# Substitutions in a minibinder against a cupin domain protein

The target is a cupin type-2 domain-containing protein from Actinomycetes.

Target sequence: MRILSLADLPHRSIDAHGSRGFSVGAFGISADAHLVAVTLAPGGVIGPHPANGRQLLVLLSGEAEVAGAEGSVRRLAAGDAAVWEPGEVHETRSPTGMLAMIVEGDLDIGAPGEQVDPGDV

Starting binder sequence: NEDLPPVLLILLSATPDTISFALIFVDPRGRLNIDVFLFGFSDPRRTVEENLAEARAFLRERAERRGLRVVFIESAEQLREGLELLR

Predicted structure:
């Protein structure tokens, strides 16, 4: 299991429009994949099951606790993501309830897509 | 303009110091893109609302340069509807 942490991103200062004390950090995922919006109620669980292919979970709201093959539980905040490898047994739990996006397929993780990354392209 | 391909903008969090968004769109190659932005603000004289307006302006300008139509997402239902627009 791999975690993408929004808080750990490098930031760049932005001066556009006379802006001051303004900075941006970003990551991007590009996929030829199936995309599903998922909700869990408070205390909701997606029980242990193998990933059919490489799977991404991006947390959009609420909190999540995720685990993979190593069994270590990791907490996600909104904007964080988890990646599971093909066949990896994984579990997701939400004490608060959550809205997430699940992406399965050919995942490419890196800089933001060409459409939204003016400085790094 | 409704003829432009959409980009879904989802507010993830807003605090005095940081604002985060997820952007979801299909690129010219037909691939799904999910970009997550964290904006930092260090001017203590600015309100969360002013900072939010600046983050939105940055993202809107970026989307417009690429010929994308911004769609703001405020609920799980709007997200599901927005995902149908990406098809």
């Amino acid at each position: 299991m791999r975690i993408l942490s929004l808080a750990d991103l490098p930031h760049r200062s932005i001066d556009a429009h006379g802006s001051r004390g303004f900075s941006v950090g970003a990551f991007g995922i590009s996929a030829d994949a199936h995309l599903v919006a998922v909700t869990l109620a408070p205390g909701g669980v997606i029980g242990p099951h193998p990933a059919n292919g490489r799977q991404l979970l991006v947390l959009l709201s609420g909190e999540a606790e995720v685990a993979g093959a190593e069994g270590s539980v990791r907490r996600l905040a909104a904007g964080d993501a988890a990646v599971w490898e093909p066949g990896e047994v994984h579990e997701t739990r939400s004490p608060t309830g959550m809205l997430a996006m699940i992406v399965e397929g050919d995942l490419d993780i890196g800089a933001p897509g060409e459409q939204v990354d003016p400085g790094d392209v | 303009n409704e003829d432009l391909p959409p980009v879904l903008l989802i507010l993830l969090s807003a605090t005095p110091d940081t604002i985060s968004f997820a952007l979801i769109f299909v690129d010219p190659r037909g691939r799904l893109n999910i970009d997550v932005f964290l904006f930092g603000f260090s001017d203590p004289r600015r309100t969360v609302e002013e900072n939010l307006a600046e983050a939105r302006a940055f993202l809107r300008e970026r989307a417009e340069r690429r010929g994308l139509r911004v769609v703001f997402i405020e609920s799980a239902e709007q997200l599901r509807e927005g995902l149908e627009l990406l098809r």

All structures and binding outcomes described here are computed predictions, not measurements.

## Mutant 1: L38H

The predicted consequence of L38H is strengthened binding. On binder strand 3, leucine lies against target L6 and H11 and pairs its backbone with target G25. Histidine keeps these contacts and adds hydrogen bonds to H11 through its side chain and backbone. This polar pairing probably outweighs the loss of packing between binder D35 and F37 and target V116. The mutant becomes the parent, on which further substitutions are made.

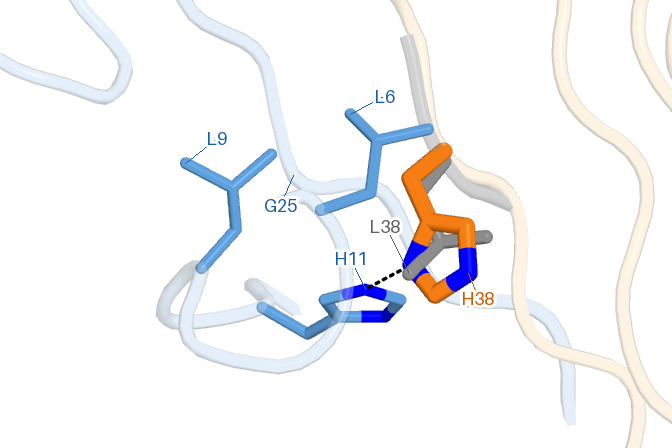
L38H beside target L6, L9, H11 and G25, with the old side chain gray, the new one orange and target residues blue. These views use one predicted model apiece and draw its polar contacts as dashes; a bond that most other predictions lack is treated as absent in the text.

## Mutant 2: G40D

If G40D goes ahead, the parent is expected to be matched as a binder. Aspartate keeps this strand 3 position's backbone pairing with target S23 and adds a hydrogen bond to target H11. However, binder S42 and E54 lose their hydrogen bonds to target G21 and S19, so gain and loss may cancel. G40 stays.

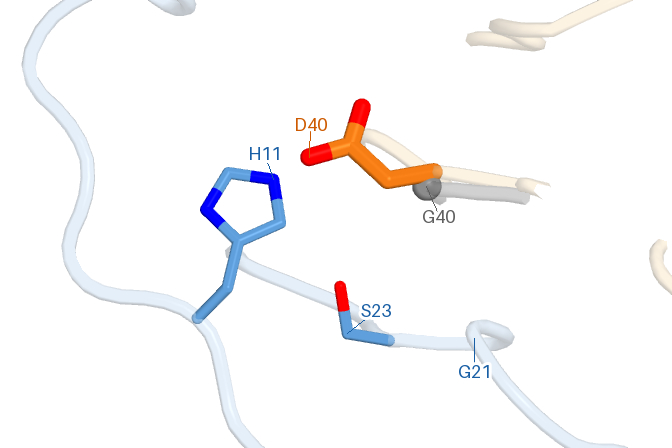
G40D with target H11, G21 and S23.

## Mutant 3: I34Q

The I34Q variant suffers a large loss of predicted affinity and is set aside. In the parent, this strand 3 isoleucine pairs its backbone with target I29 and rests against target M101. The mutant cannot be placed reliably on the target, so its contacts are unknown. A polar amide is plausibly a poor partner for the nonpolar methionine.

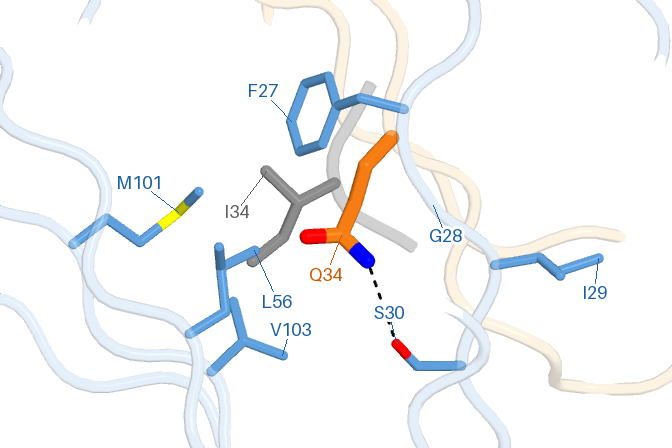
I34Q with nearby target residues, including I29, L56, M101 and V103.

## Mutant 4: L83W

When L83W is introduced, the modelled complex is weaker. Both side chains reach from binder helix 2 to target L35. The large indole finds no additional partner and may be harder to accommodate. The parent keeps leucine.

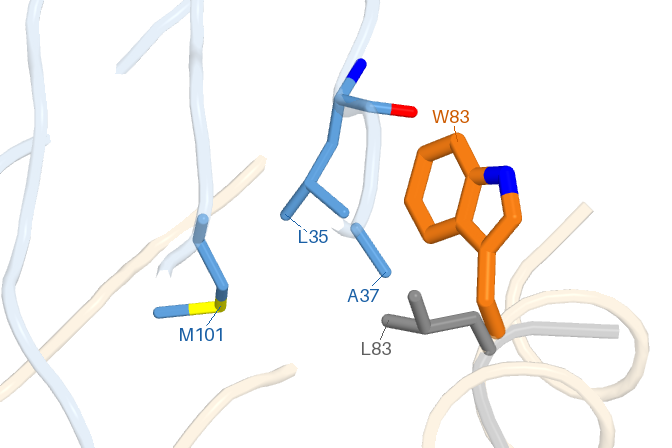
L83W with target L35, A37 and M101.

## Mutant 5: D35V and R62F

Together, D35V and R62F make no appreciable difference to predicted binding. On strand 3, valine trades aspartate's contact with target Q115 for a slight brush against target A26, F27 and G28. On helix 1, phenylalanine loses arginine's hydrogen bond to the Q115 backbone and finds no lasting partner. A new contact between binder F58 and target V24 may compensate. Neither substitution is kept.

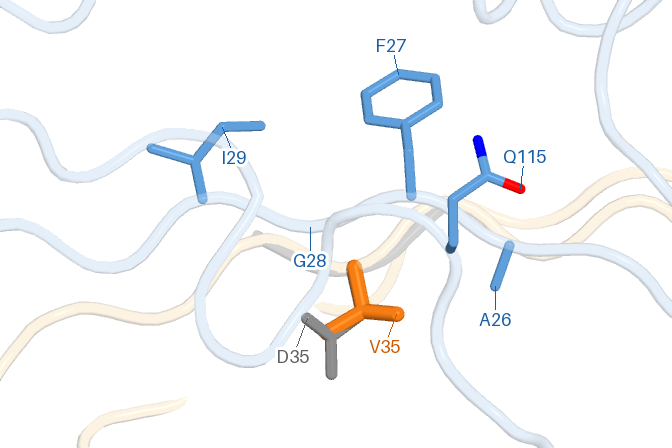
D35V with target A26, F27, G28, I29 and Q115.

## Mutant 6: L79W

The computed consequence of L79W is preserved binding. On helix 2, leucine touches target L99, whereas tryptophan also reaches target L35, A37, L60 and M101. Other contacts rearrange: binder A76 exchanges target L99 for L60, and binder L12 leaves target A78. Broader hydrophobic contact at one position need not bring a net gain, and L79 stays.

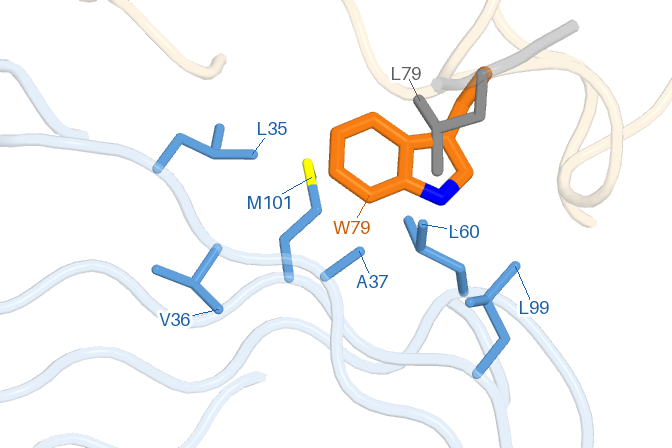
L79W among target L35, A37, L60, L99 and M101.

## Mutant 7: D35N

If D35N is made, the mutant is predicted to bind about as well as the parent. Asparagine removes the charge from this strand 3 position, leaves target Q115 and only grazes target F27, G28 and I29. Meanwhile, binder F37 regains target V116, and binder H38 hydrogen-bonds to the backbone of target L6. The charge appears dispensable, but the parent is unchanged.

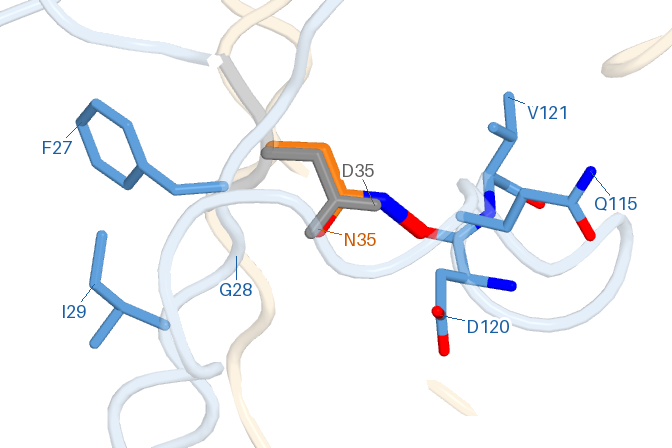
D35N with nearby target residues, including F27, G28, I29 and Q115.

## Mutant 8: D35F

The D35F variant keeps its predicted affinity. The ring lies against target G28 and V116 in place of Q115, while binder L12 and N33 lose touch with target A78 and S30. Acidic, amide and aromatic side chains fare alike here, suggesting a permissive position. D35 is retained.

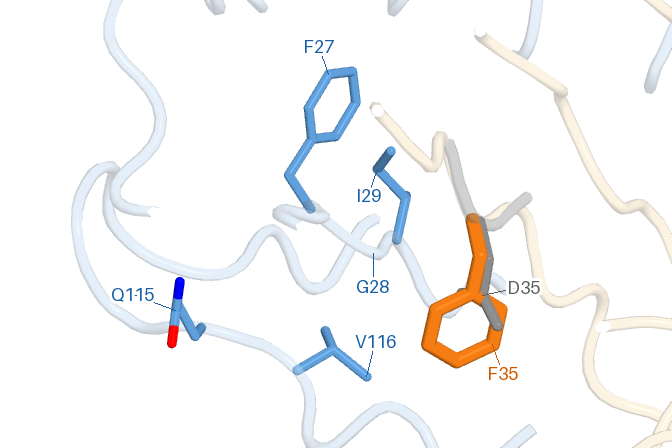
D35F with target F27, G28, I29, Q115 and V116.

## Mutant 9: L83D

When L83D is introduced, the predicted complex is far weaker. Aspartate on helix 2 still meets target L35, but a carboxylate beside a leucine probably sheds water without gaining a polar partner. New contacts elsewhere, including a hydrogen bond from binder N33 to target S30, do not make up the loss. The substitution is dropped.

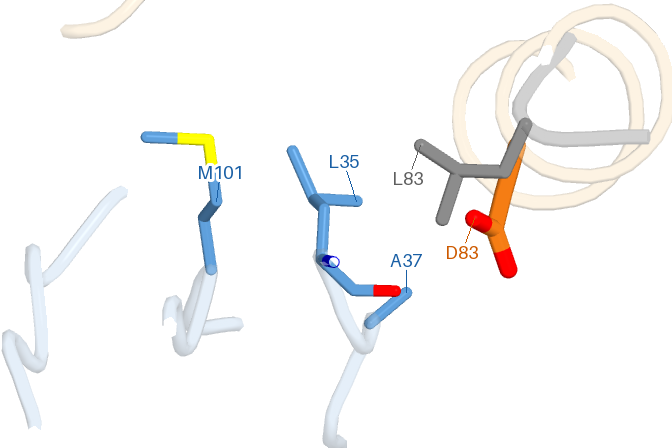
L83D with target L35, A37 and M101.

## Mutant 10: S42Y

S42Y makes computed binding weaker. In the loop after strand 3, tyrosine preserves serine's backbone pairing with target G21, spreads over target G21, F22 and S23, and hydrogen-bonds to S23. Binder F58 loses target I14, which may matter, but the contacts do not clearly explain the decline. S42 stays.

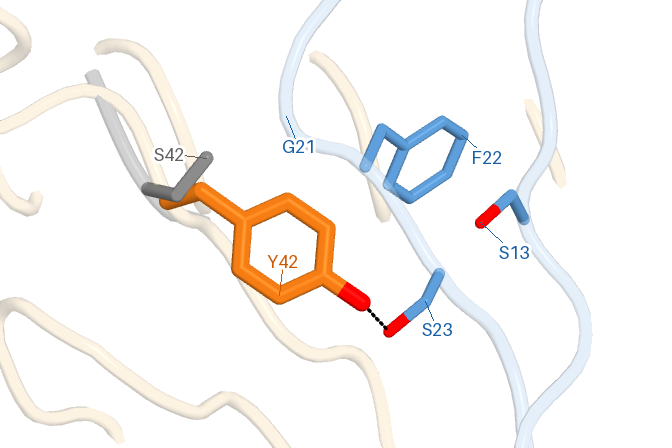
S42Y with target S13, G21, F22 and S23.

## Mutant 11: F58K

The expected consequence of F58K is roughly preserved binding. The helix 1 phenylalanine contacts target I14, F22 and D120, whereas lysine merely skims target A16. The binder shifts, bringing its L12, L32 and I34 against target G79, I29 and F27, respectively, while its R31 loses target S30 and A31. This repacking may offset the missing ring. The parent keeps F58.

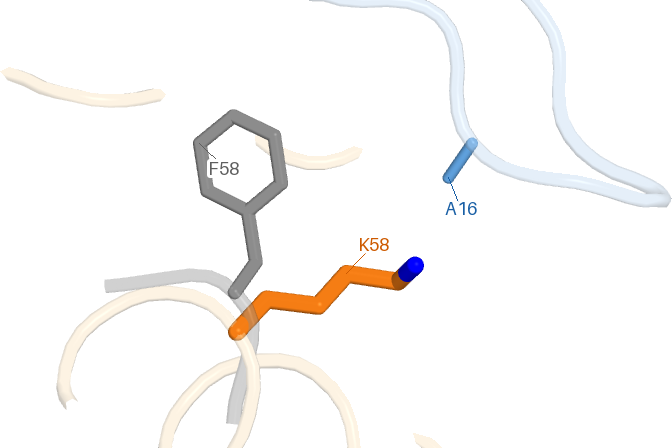
F58K near target A16, with the parent laid onto the new pose.

## Mutant 12: V36P

If V36P goes ahead, the parent is predicted to remain the better binder. Valine on strand 3 nestles against target L6, F27 and G79 and pairs its backbone with F27. Proline holds none of these contacts, and the binder shifts, its R31 and N33 losing contacts with target S30. Proline lacks a backbone amide hydrogen and fits β-strands poorly, which likely disrupts the pairing. Valine is retained.

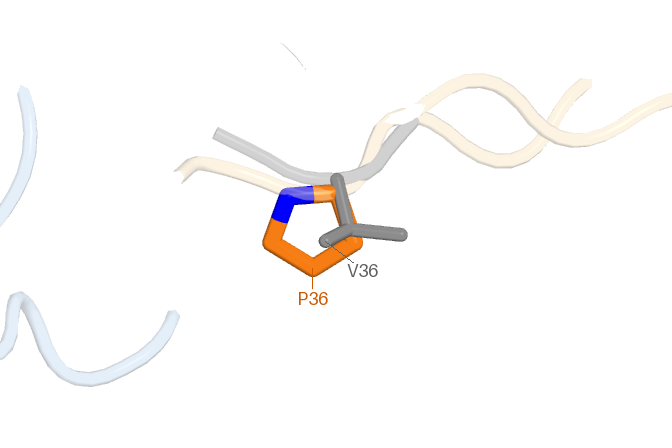
V36P with the parent laid onto the new pose and no target residue close enough to draw.

## Mutant 13: L83I

The L83I variant gains predicted affinity and becomes the parent. Isoleucine on helix 2 touches target L35 just as leucine does, and binder N33 loses target S30, so the contacts alone do not explain the gain. Taken with tryptophan and aspartate, the result suggests a site that prefers a medium-sized hydrophobic side chain and is sensitive to its branching.

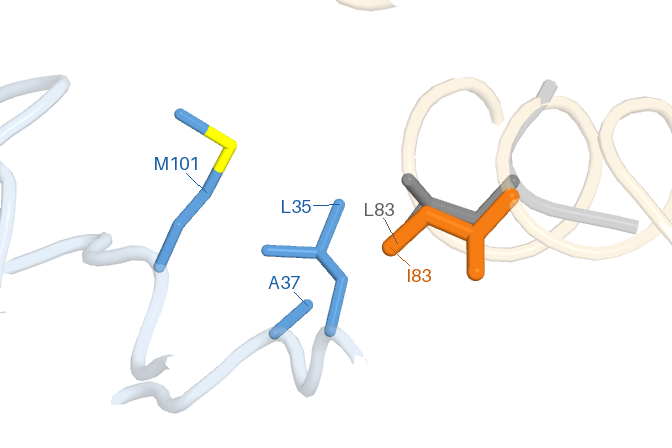
L83I with target L35, A37 and M101.

## Mutant 14: I10L

When I10L is introduced, the computed complex is much weaker. Either isomer on strand 1 contacts target L60. Binder I24 loses target L35, while binder N33 regains target S30, changes that seem too small for so large an effect. The β-branched isoleucine may better support the strand and its neighbors. I10 stays.

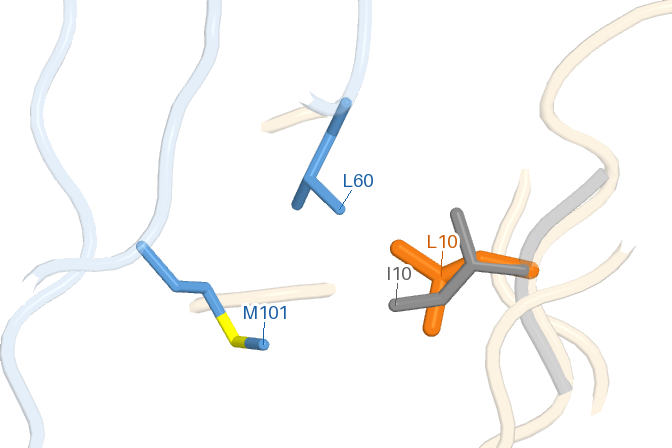
I10L with target L60 and M101.

## Mutant 15: F72E

F72E makes predicted binding stronger. Neither side chain at this strand 4 position is in sustained contact with the target, so the interface offers no explanation. An indirect effect on the binder's fold or surface charge is possible. The mutant becomes the parent.

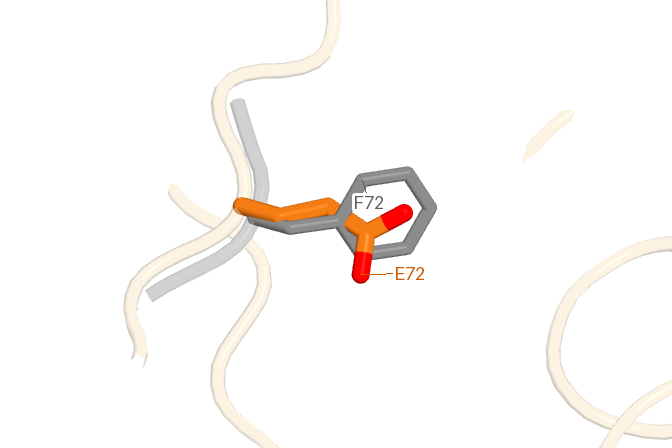
F72E, with no target residue near enough to draw.

## Mutant 16: I24V and P28N

The modelled consequence of I24V with P28N is strengthened binding. On strand 2, the smaller valine maintains contact with target M101, while binder loop position 28 has no persistent target partner before or after. Binder I10 now reaches M101 as well, which may reflect closer packing. The benefit cannot be assigned to either substitution alone, and both are carried forward.

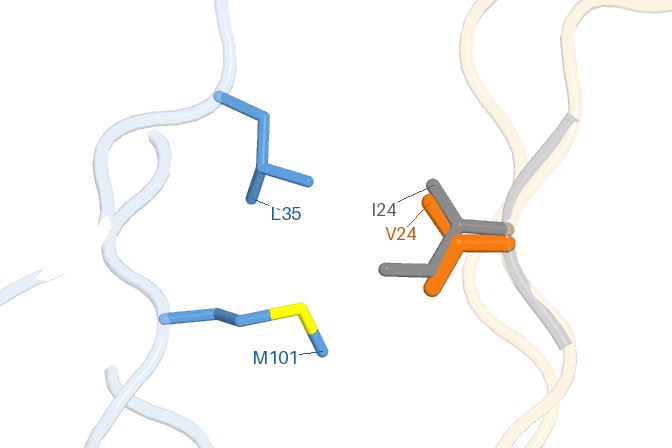
I24V with target L35 and M101.

## Mutant 17: R65A

If R65A is made, the parent is expected to be the better binder. Arginine on helix 1 forms salt bridges with target D117 and D120, which the short, uncharged alanine cannot replace. Losing this charge pairing probably costs more than binder R31 recovers through a hydrogen bond to target S30. R65 is retained.

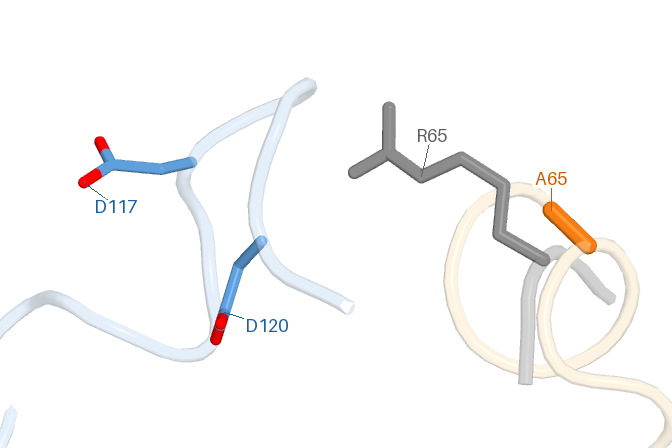
R65A with target D117 and D120.

## The best design and what the target favors

The best design carries I24V, P28N, L38H, F72E and L83I. It is predicted to bind far better than the starting binder, and its interface is modelled with confidence.

Final binder sequence: NEDLPPVLLILLSATPDTISFALVFVDNRGRLNIDVFHFGFSDPRRTVEENLAEARAFLRERAERRGLRVVEIESAEQLREGIELLR

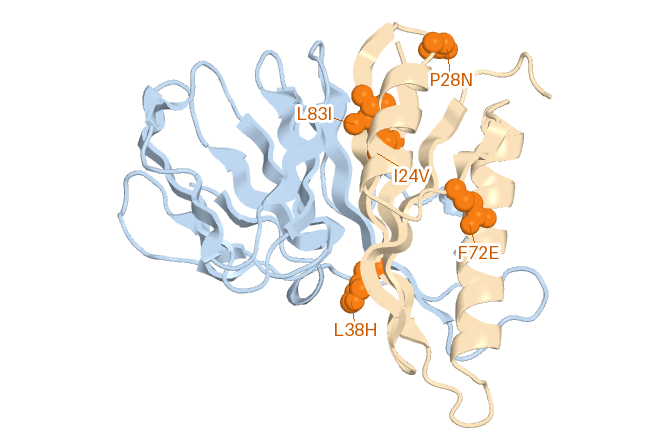
The final complex, with the target pale blue, the binder pale orange and side chains that differ from the start as orange spheres.

The predictions favor a binder whose strand 3 and following loop pair with the target backbone from G21 to A31, through binder L32, I34, V36, H38, G40 and S42. Along this stretch, they favor branched hydrophobic side chains at binder positions 34 and 36, and a histidine at 38 that hydrogen-bonds to target H11.

The nonpolar target surface around L35, A37, L99 and M101 is well served in the models by aliphatic side chains at binder positions 10, 24, 79 and 83, with isoleucine preferred to leucine at 10 and 83. Elsewhere, binder F39 and F41 cover target F22, and a positive side chain at binder position 65 complements target D117 and D120.

The predictions disfavor glutamine at binder position 34, proline at 36, tyrosine at 42, alanine at 65, and an acidic or very bulky residue at 83. Binder positions 35, 40, 58 and 79 tolerate the substitutions tried without benefiting from them, so added contacts alone are a poor guide to predicted affinity.